# Mutating an antibody Fv against Ubiquitin-related modifier 1

The target is Ubiquitin-related modifier 1 from Dikarya.

Target sequence: MGSIASPSLSSSSQLLTITVEFTGGLESIFNNTRKHTLSIPATYPSPSTGEPEPTSVASLVHYLIENVMEDTRQELFVVDGAVRPGILVLINDADWELEGEEKYQIQQGDNILFVSTLHGG

Starting binder, an antibody Fv with VH and VL each numbered sequentially: VH: QVQLKQSGAELMKPGASVKISCKATGYKLLSRSIEWVKQRPGHGLEWIGEIYAAEDEINYNEKFKGKATLTADTSSNTAYMQLSSLTSEDSAVYYCARITYRKVEGTLLRLFAFWGQGTSVTVSS VL: DIQLTQSPASLSASVGETVTITCRASGNLDGIVAWYQQKQGKSPQLLVYNADNLEDGVPSRFSGSGSGTQYSLKINSLQPEDFGNYYCQHIGDIPRTFGGGTKLELK

Backbone model:
């Protein structure tokens, strides 16, 4: 039996509650606020297929630029579409390189830390 | 997958200079510090210095200032260490290593988690 | 600069024994101590960080402990693959000083 269900947008309308933290001076371009509790969409449309995809760290970075960053100098945060090389990203206290970097799929309750590492710690 | 590949073994004469390369793959060299370590038999591991290319920051162990020069070429994703005025005391295996970070109870920790395979330098008489 | 003194410099032990290697510092390290194993002909490998945290994949027979100026690495029920060199390191300061090393030989 063919169901006449409306296309489900529950995944695209679903929100994740996460914590995003900025340190090492980055907080100054994000409202001088170290810790942000955010509700973000669980999915974004794929640029290649138009279908909803789980929200990644790359999507979160775009969200932060458009919705949270008060400073217009985006180059302090991203370069060539990626987080600036001098910024360290930790996902739940672990280096994001262990979690897939920009492709990591954000989970409910995640804690994402961005640190400008002027002196490597 | 993070990998550090070092240049091959070098047989050098006293007074010469040598340049050891450390090519990074699986990450951008700019994103983490590269550490350099010397190992002679009977002397264990000695930290030489570090370079953080993203901020043009270089720190040396005082014992190696004037002996070692650290550079990086971000276009080739390669870090270099040049050793000058070679003597028999410079005969060693030299490692590059890359740090990774952990946050433990509010403290951001550095770990030498990835190591190159080592480069043997032998200084003849 | 902080100095690290490891002891013993070398030791021989049998499979199944428990051994302890110590690292003493000339100043307080605040627990910012790592331990490395280096097998013959290989690069060092991280075992322990922050004094007592085991790196992923390290067997549970390894454990670290200590505070202040005194730190230890303990290996329970020694296995044949455990022989080699062990180094402590303080990574919280520049220079990022290593201890002098401990050579563990299988008896």

Nobody has measured binding here; the structures and the outcomes alike are computed by a structure prediction model.

## VH E55D/Y101R

We begin with two VH mutations. In CDR-H2, E55 forms a salt bridge with target R84 and rests against L118. In CDR-H3, Y101 lies on target L88, and its backbone hydrogen-bonds to D95.

Applied to this binder, E55D/Y101R is predicted to be neutral for binding the target. The baseline stays as it was. D55 gives up R84 and hydrogen-bonds to target H119, while R101 stays on L88, keeps its backbone bonds to D95 and reaches the backbone of G121. The pose shifts, and VH Y52 and K103 lose their polar contacts with T117 and E21. Gains and losses probably offset each other.

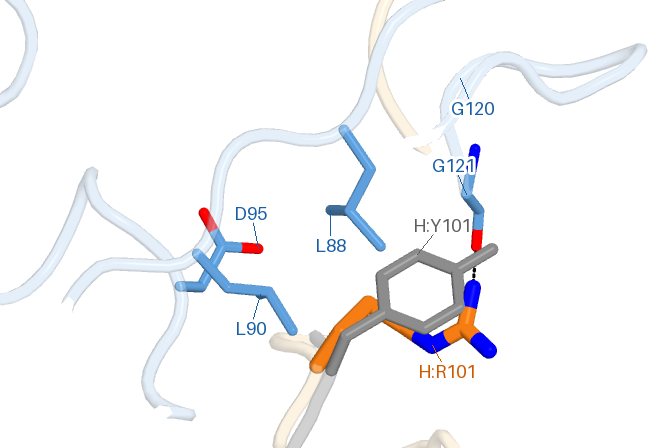
Close-up of VH Y101R, with the old side chain in gray, the new one in orange and target residues L88, L90, D95, G120 and G121 in blue. Each close-up shows one of several predicted models, with close polar atoms joined by dashes; the discussion ignores those that don't recur across predictions.

## VH R32I/R102M/F114K

In the baseline, R32 in CDR-H1 forms a salt bridge with target D95. In CDR-H3, R102 has only slight contact with D93 and L98, and F114 only slight contact with E97.

Predicted affinity for the R32I/R102M/F114K variant goes down, so the baseline is kept. The model does not place the mutated residues reliably, so there are no new contacts to read. One likely factor is charge: isoleucine cannot replace arginine's salt bridge to an acidic residue. The other two mutations may also contribute.

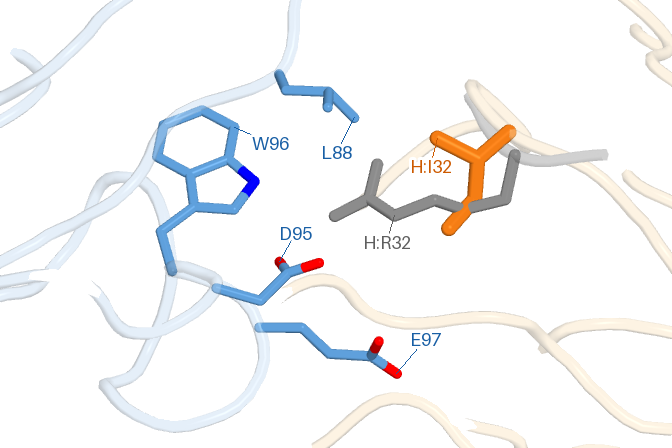
Close-up of VH R32I, with target residues L88, D95, W96 and E97.

## VH E57T/K103L/R110K

E57 in CDR-H2 rests against target H119. K103 in CDR-H3 forms a salt bridge with E21, pairs backbone to backbone with D93 and lies against that residue. R110, also in CDR-H3, sits at the edge of H119.

Re: E57T/K103L/R110K on this binder, the prediction is that it binds the target more loosely. The baseline does not change. Again the mutant's placement is too uncertain to interpret. Leucine has no charge to offer E21, which may matter, but three mutations arrive together and the loss cannot be assigned to one.

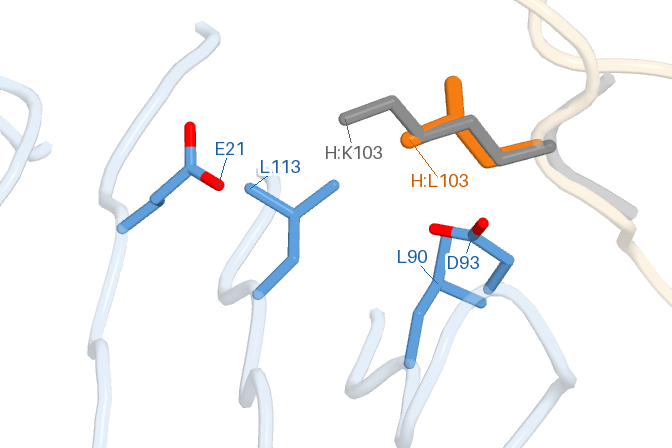
Close-up of VH K103L, with target residues E21, L90, D93 and L113.

## VH E55G/Y101F and VL R96Y

This mutant revisits two VH positions: E55, with its salt bridge to R84 and contact with L118, and Y101, on L88 with a backbone bond to D95. It also changes VL R96 in CDR-L3, which has no lasting contact with the target.

If we introduce E55G/Y101F in VH and R96Y in VL, what we will see, according to the model, is steady binding. The baseline carries on. G55 makes no lasting contact, and neither does VL Y96. F101 still covers L88 and keeps its backbone bonds to D95. This suggests that the tyrosine hydroxyl adds little here, since the aromatic ring and the backbone do the visible work.

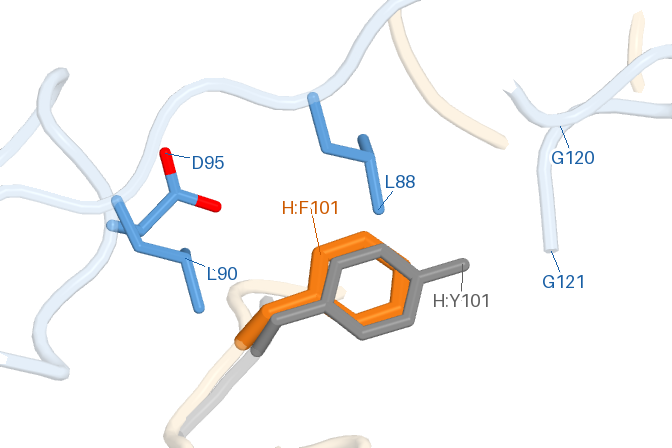
Close-up of VH Y101F, with target residues L88, L90, D95, G120 and G121.

## VH S31D/R98K and VL N53K

S31 in CDR-H1 lies at the margin of target P85. R98 in CDR-H3 forms a salt bridge with E97. VL N53, in CDR-L2, has no lasting target contact.

Applied to this binder, S31D/R98K with VL N53K is predicted to be beneficial for binding the target, and all three mutations enter the baseline. K98 keeps the salt bridge to E97, as expected when one positive side chain replaces another. D31 remains marginal and VL K53 still has no lasting contact. Elsewhere, VH R32 now bridges to E97 as well as D95, and T100 touches D95 and L98, although some older polar contacts disappear. The stronger charge pairing around E97 may help; the separate effects are unknown.

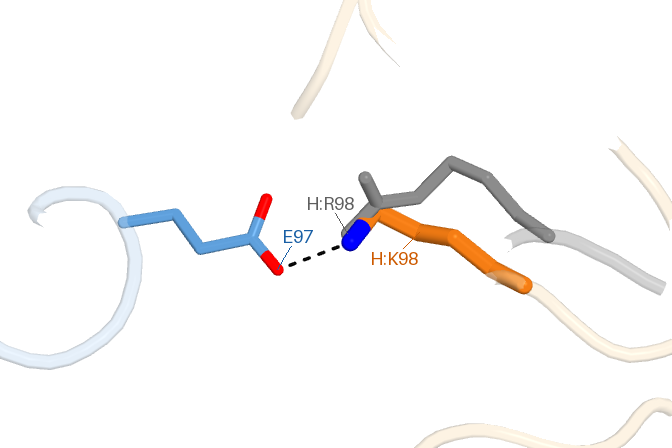
Close-up of VH R98K, with target residue E97.

## VH D31T/R32K/K103L

In the new baseline, D31 is still marginal to P85, R32 bridges to D95 and E97, and K103 pairs with D93 through the backbone and rests against it, no longer bridging to E21.

Predicted affinity for the D31T/R32K/K103L variant stays the same, and the baseline is retained. K32 keeps both salt bridges and adds contact with L88. L103 keeps its hold on D93 and reaches L113, a sensible partner for a greasy side chain. T100, however, loses its contacts with D95 and L98, which may cancel the gains.

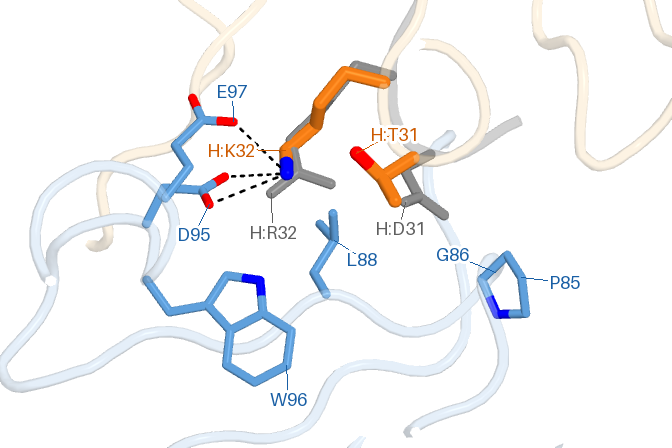
Close-up of VH R32K and D31T, with target residues P85, G86, L88, D95, W96 and E97.

## VH R32K/R102S/L108F

R32 bridges to D95 and E97. R102 lightly meets D93, A94 and L98, and L108 in CDR-H3 lightly meets L88 and L90.

Re: R32K/R102S/L108F on this binder, the model expects it to bind the target much more loosely. The baseline stays. No dependable placement is available for the mutant residues. Because R32K is also part of the neutral mutant just before, suspicion falls on R102S, L108F or the combination, but nothing here separates them.

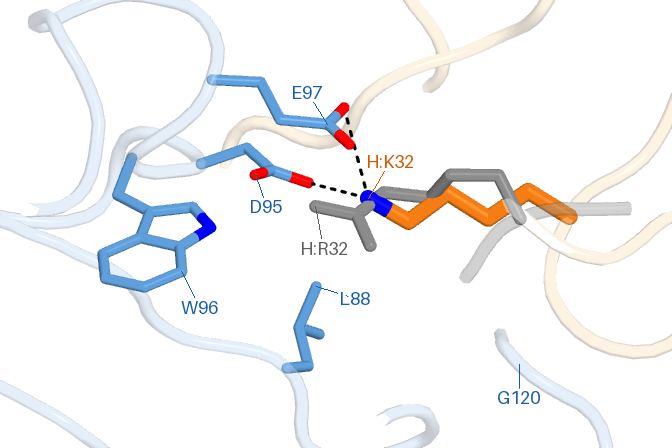
Close-up of VH R32K, with target residues L88, D95, W96, E97 and G120.

## VH E55W/Y101L/R102I

E55 now touches only L118. Y101 covers L88 and bonds to D95 through its backbone, and R102 is loosely placed near D93, A94 and L98.

If we introduce E55W/Y101L/R102I, what we will see is, by prediction, much looser binding. The baseline is unchanged. Yet W55 gains G86 and T117, L101 gains L90 and D95, and I102 stays peripheral, near L90 and D93. The pose shifts as well. The contacts do not explain the loss, a reminder that more contact is not automatically better.

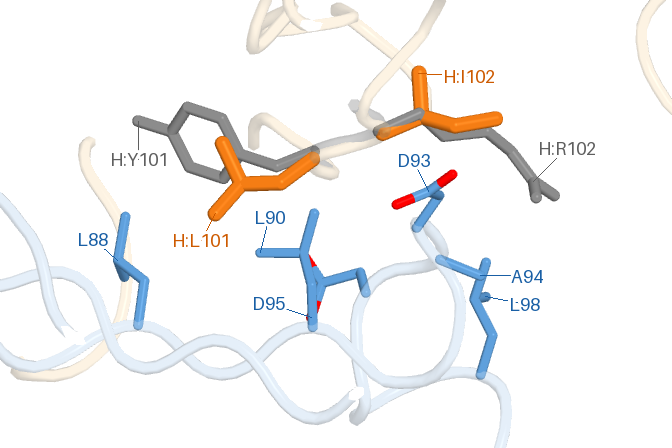
Close-up of VH Y101L and R102I, with target residues L88, L90, D93, A94, D95 and L98.

## VH I99K/L108F/F114Y

I99 in CDR-H3 sits at the edge of E97, L108 lightly meets L88 and L90, and F114 now lies against L98.

Applied to this binder, I99K/L108F/F114Y is predicted to be detrimental to binding the target, and the baseline holds. K99 is still marginal. F108 meets L88 and L90 more fully, but Y114 has only slight contact with E97 and L98, and T100 loses D95 and L98. Weaker nonpolar contact around L98 is a plausible cost, even though Y52, A54 and E55 gain contacts elsewhere.

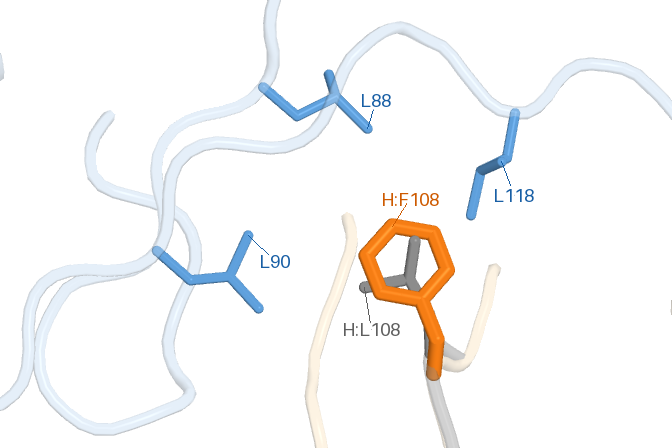
Close-up of VH L108F, with target residues L88, L90 and L118.

## VH E57D/K98H/F114S

E57 is marginal to G120, K98 bridges to E97, and F114 rests on L98.

Predicted affinity for the E57D/K98H/F114S variant goes down. The baseline remains. D57 and S114 have no lasting target contact, and H98 exchanges the salt bridge for a hydrogen bond to E97. Small, polar serine cannot cover a leucine as phenylalanine does, so the loss at L98 may contribute, as may the weaker charge pairing.

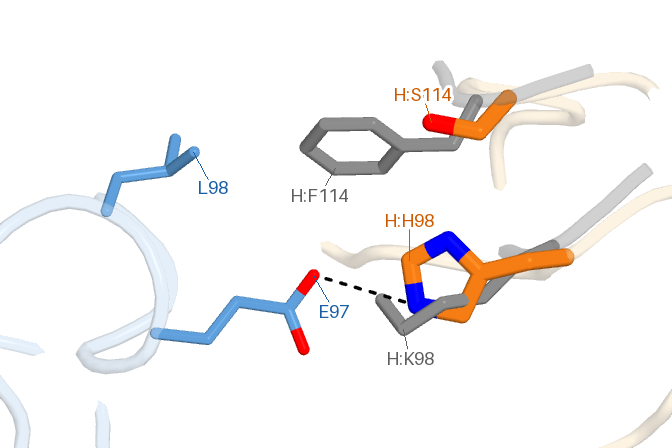
Close-up of VH K98H and F114S, with target residues E97 and L98.

## VH R32W/K98R/I99F

R32 bridges to D95 and E97, K98 bridges to E97, and I99 sits at that residue's edge.

Re: R32W/K98R/I99F on this binder, the computed result is that it binds the target far more loosely. The baseline stands. The new residues have no trustworthy placement. Tryptophan carries no positive charge for D95 and E97, which offers a likely reason, though I99F is not excluded.

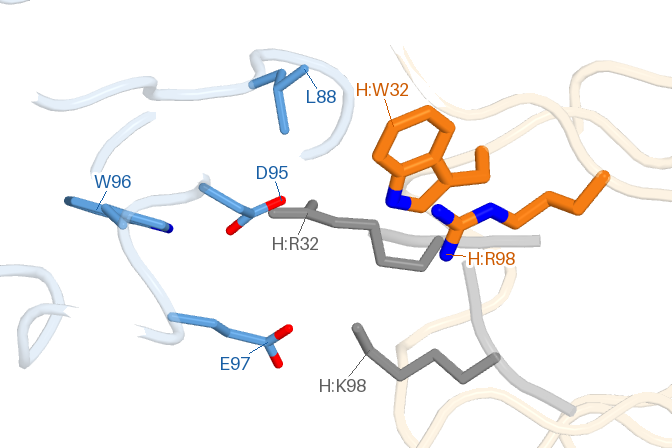
Close-up of VH R32W and K98R, with target residues L88, D95, W96 and E97.

## VH R32K/E55Q/K103F

R32 bridges to D95 and E97, E55 touches L118, and K103 holds D93 through backbone pairing and side-chain contact.

If we introduce R32K/E55Q/K103F, what we will see is tighter binding, according to the prediction. All three mutations join the baseline. K32 keeps both bridges and adds L88, Q55 moves to H119, and F103 keeps D93 and adds L113. R102 and L108 also gain contact with A94 and L88. An aromatic side chain beside L113 is a reasonable contributor, but the three effects are not isolated.

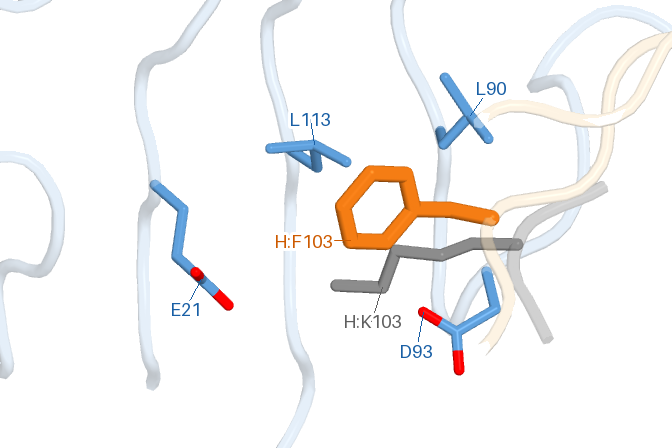
Close-up of VH K103F, with target residues E21, L90, D93 and L113.

## VH L30I/K32R

L30 in CDR-H1 has no lasting contact in this baseline. K32 touches L88 and bridges to D95 and E97.

Applied to this binder, L30I/K32R is predicted to be detrimental to binding the target, so K32 and L30 stay in the baseline. I30 gains P85, and R32 keeps both salt bridges but loses L88. That lost nonpolar contact may be the cost, since the charge is preserved.

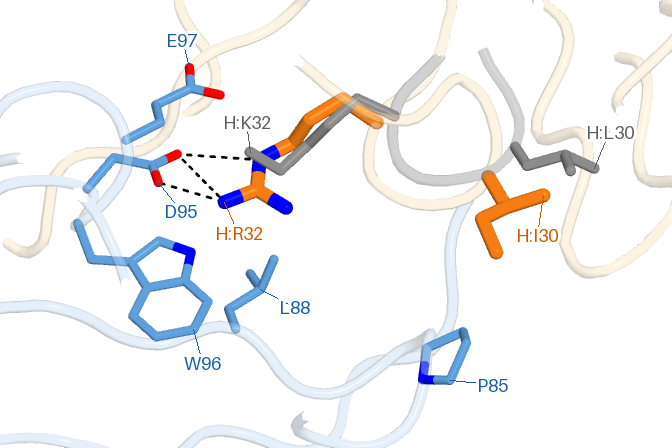
Close-up of VH K32R and L30I, with target residues P85, L88, D95, W96 and E97.

## VH L30I/Y101H

L30 is again without lasting contact. Y101 covers L88 and pairs with D95 backbone to backbone.

Predicted affinity for the L30I/Y101H variant goes up, and both mutations enter the baseline. I30 makes no lasting contact. H101 keeps L88 and the backbone pairing, then adds G121 and a further hydrogen bond to D95. R110 also reaches the backbone of G121. Histidine's ring is both aromatic and polar, which may suit this mixed site.

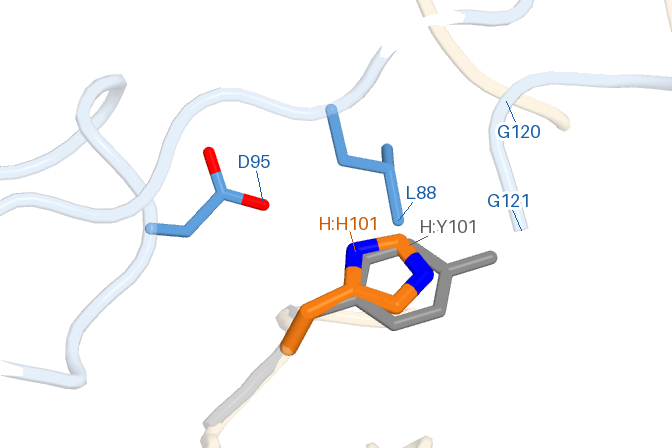
Close-up of VH Y101H, with target residues L88, D95, G120 and G121.

## VH Y52H/F103I/F114Y

Y52 in CDR-H2 hydrogen-bonds to H119 and rests against it. F103 holds D93 and L113, and F114 covers L98.

Re: Y52H/F103I/F114Y on this binder, the model predicts that it binds the target more loosely. The baseline is kept. H52 moves to G120 and G121, I103 adds L90 to its existing partners, and Y114 is only marginal to E97 and L98. Q55 loses H119 and L108 loses L88. Reduced contact around H119 and the leucines may outweigh what I103 gains.

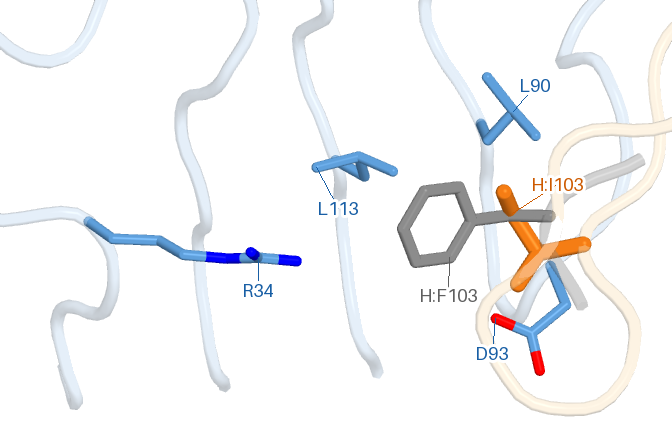
Close-up of VH F103I, with target residues R34, L90, D93 and L113.

## VH H101Y/F103I

H101 covers L88 and G121 and hydrogen-bonds to D95; F103 holds D93 and L113.

If we introduce H101Y/F103I, what we will see is looser binding, again as a prediction. The baseline keeps H101 and F103. Y101 retains L88 and its backbone bonds to D95 but loses G121, while I103 again adds L90. Y52 and Q55 both lose contact with H119. Losing histidine's extra polar contact may matter, but F103I is present too.

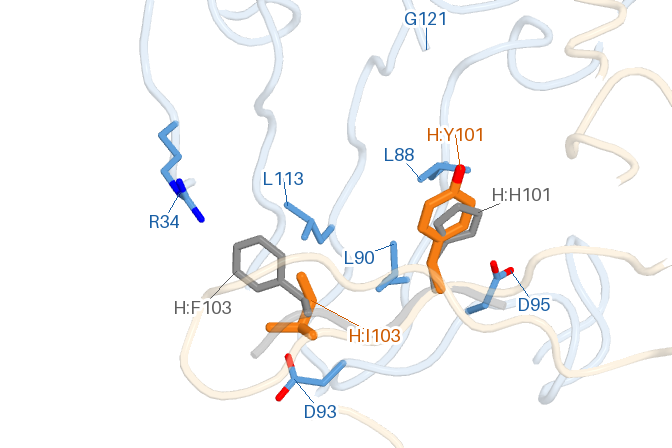
Close-up of VH H101Y and F103I, with target residues R34, L88, L90, D93, D95, L113 and G121.

## The best design

The best design overall is the L30I/Y101H mutant, which also carries S31D, R32K, E55Q, R98K and K103F in VH and N53K in VL. It is predicted to bind far better than the starting binder, with moderate confidence in its interface.

Final binder: VH: QVQLKQSGAELMKPGASVKISCKATGYKLIDKSIEWVKQRPGHGLEWIGEIYAAQDEINYNEKFKGKATLTADTSSNTAYMQLSSLTSEDSAVYYCAKITHRFVEGTLLRLFAFWGQGTSVTVSS VL: DIQLTQSPASLSASVGETVTITCRASGNLDGIVAWYQQKQGKSPQLLVYNADKLEDGVPSRFSGSGSGTQYSLKINSLQPEDFGNYYCQHIGDIPRTFGGGTKLELK

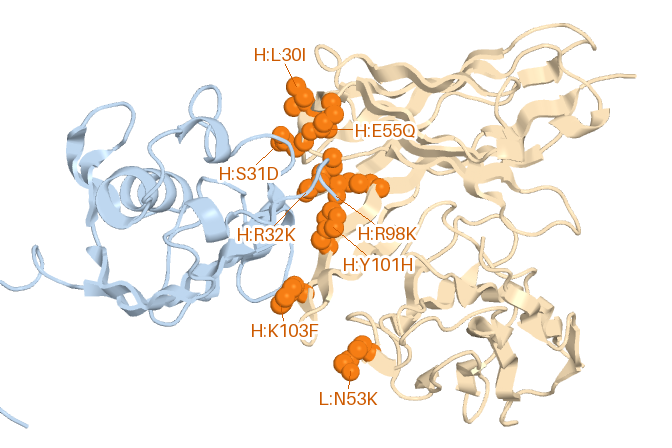
The whole final complex, with the target in pale blue, the binder in pale orange and the side chains that differ from the start as orange spheres.

## What this target wants from a binder

The predictions favor a VH-led interface. At positions 32 and 98, they favor positive side chains facing target D95 and E97. Lysine appears in improved designs at both, and the uncharged replacements at 32 appear only in weaker mutants. Whether lysine truly beats arginine remains unsettled.

At 101, aromatic side chains suit L88, with histidine the most promising for its added polar contacts. Arginine is also tolerated there, while leucine appears in a much weaker mutant. At 103, phenylalanine looks best beside D93 and L113; leucine gives mixed results, and isoleucine appears only in weaker mutants.

Position 55 is forgiving: aspartate and glycine sit in neutral mutants and glutamine in an improved one, but tryptophan is a risk. Keeping L108 and F114 against the target's leucines is sensible, as is keeping Y52 near H119, because every mutation tried at these three positions falls in a weaker mutant. The same holds for E57 and R102. These changes always arrive in company, so treat them as cautions, not proofs.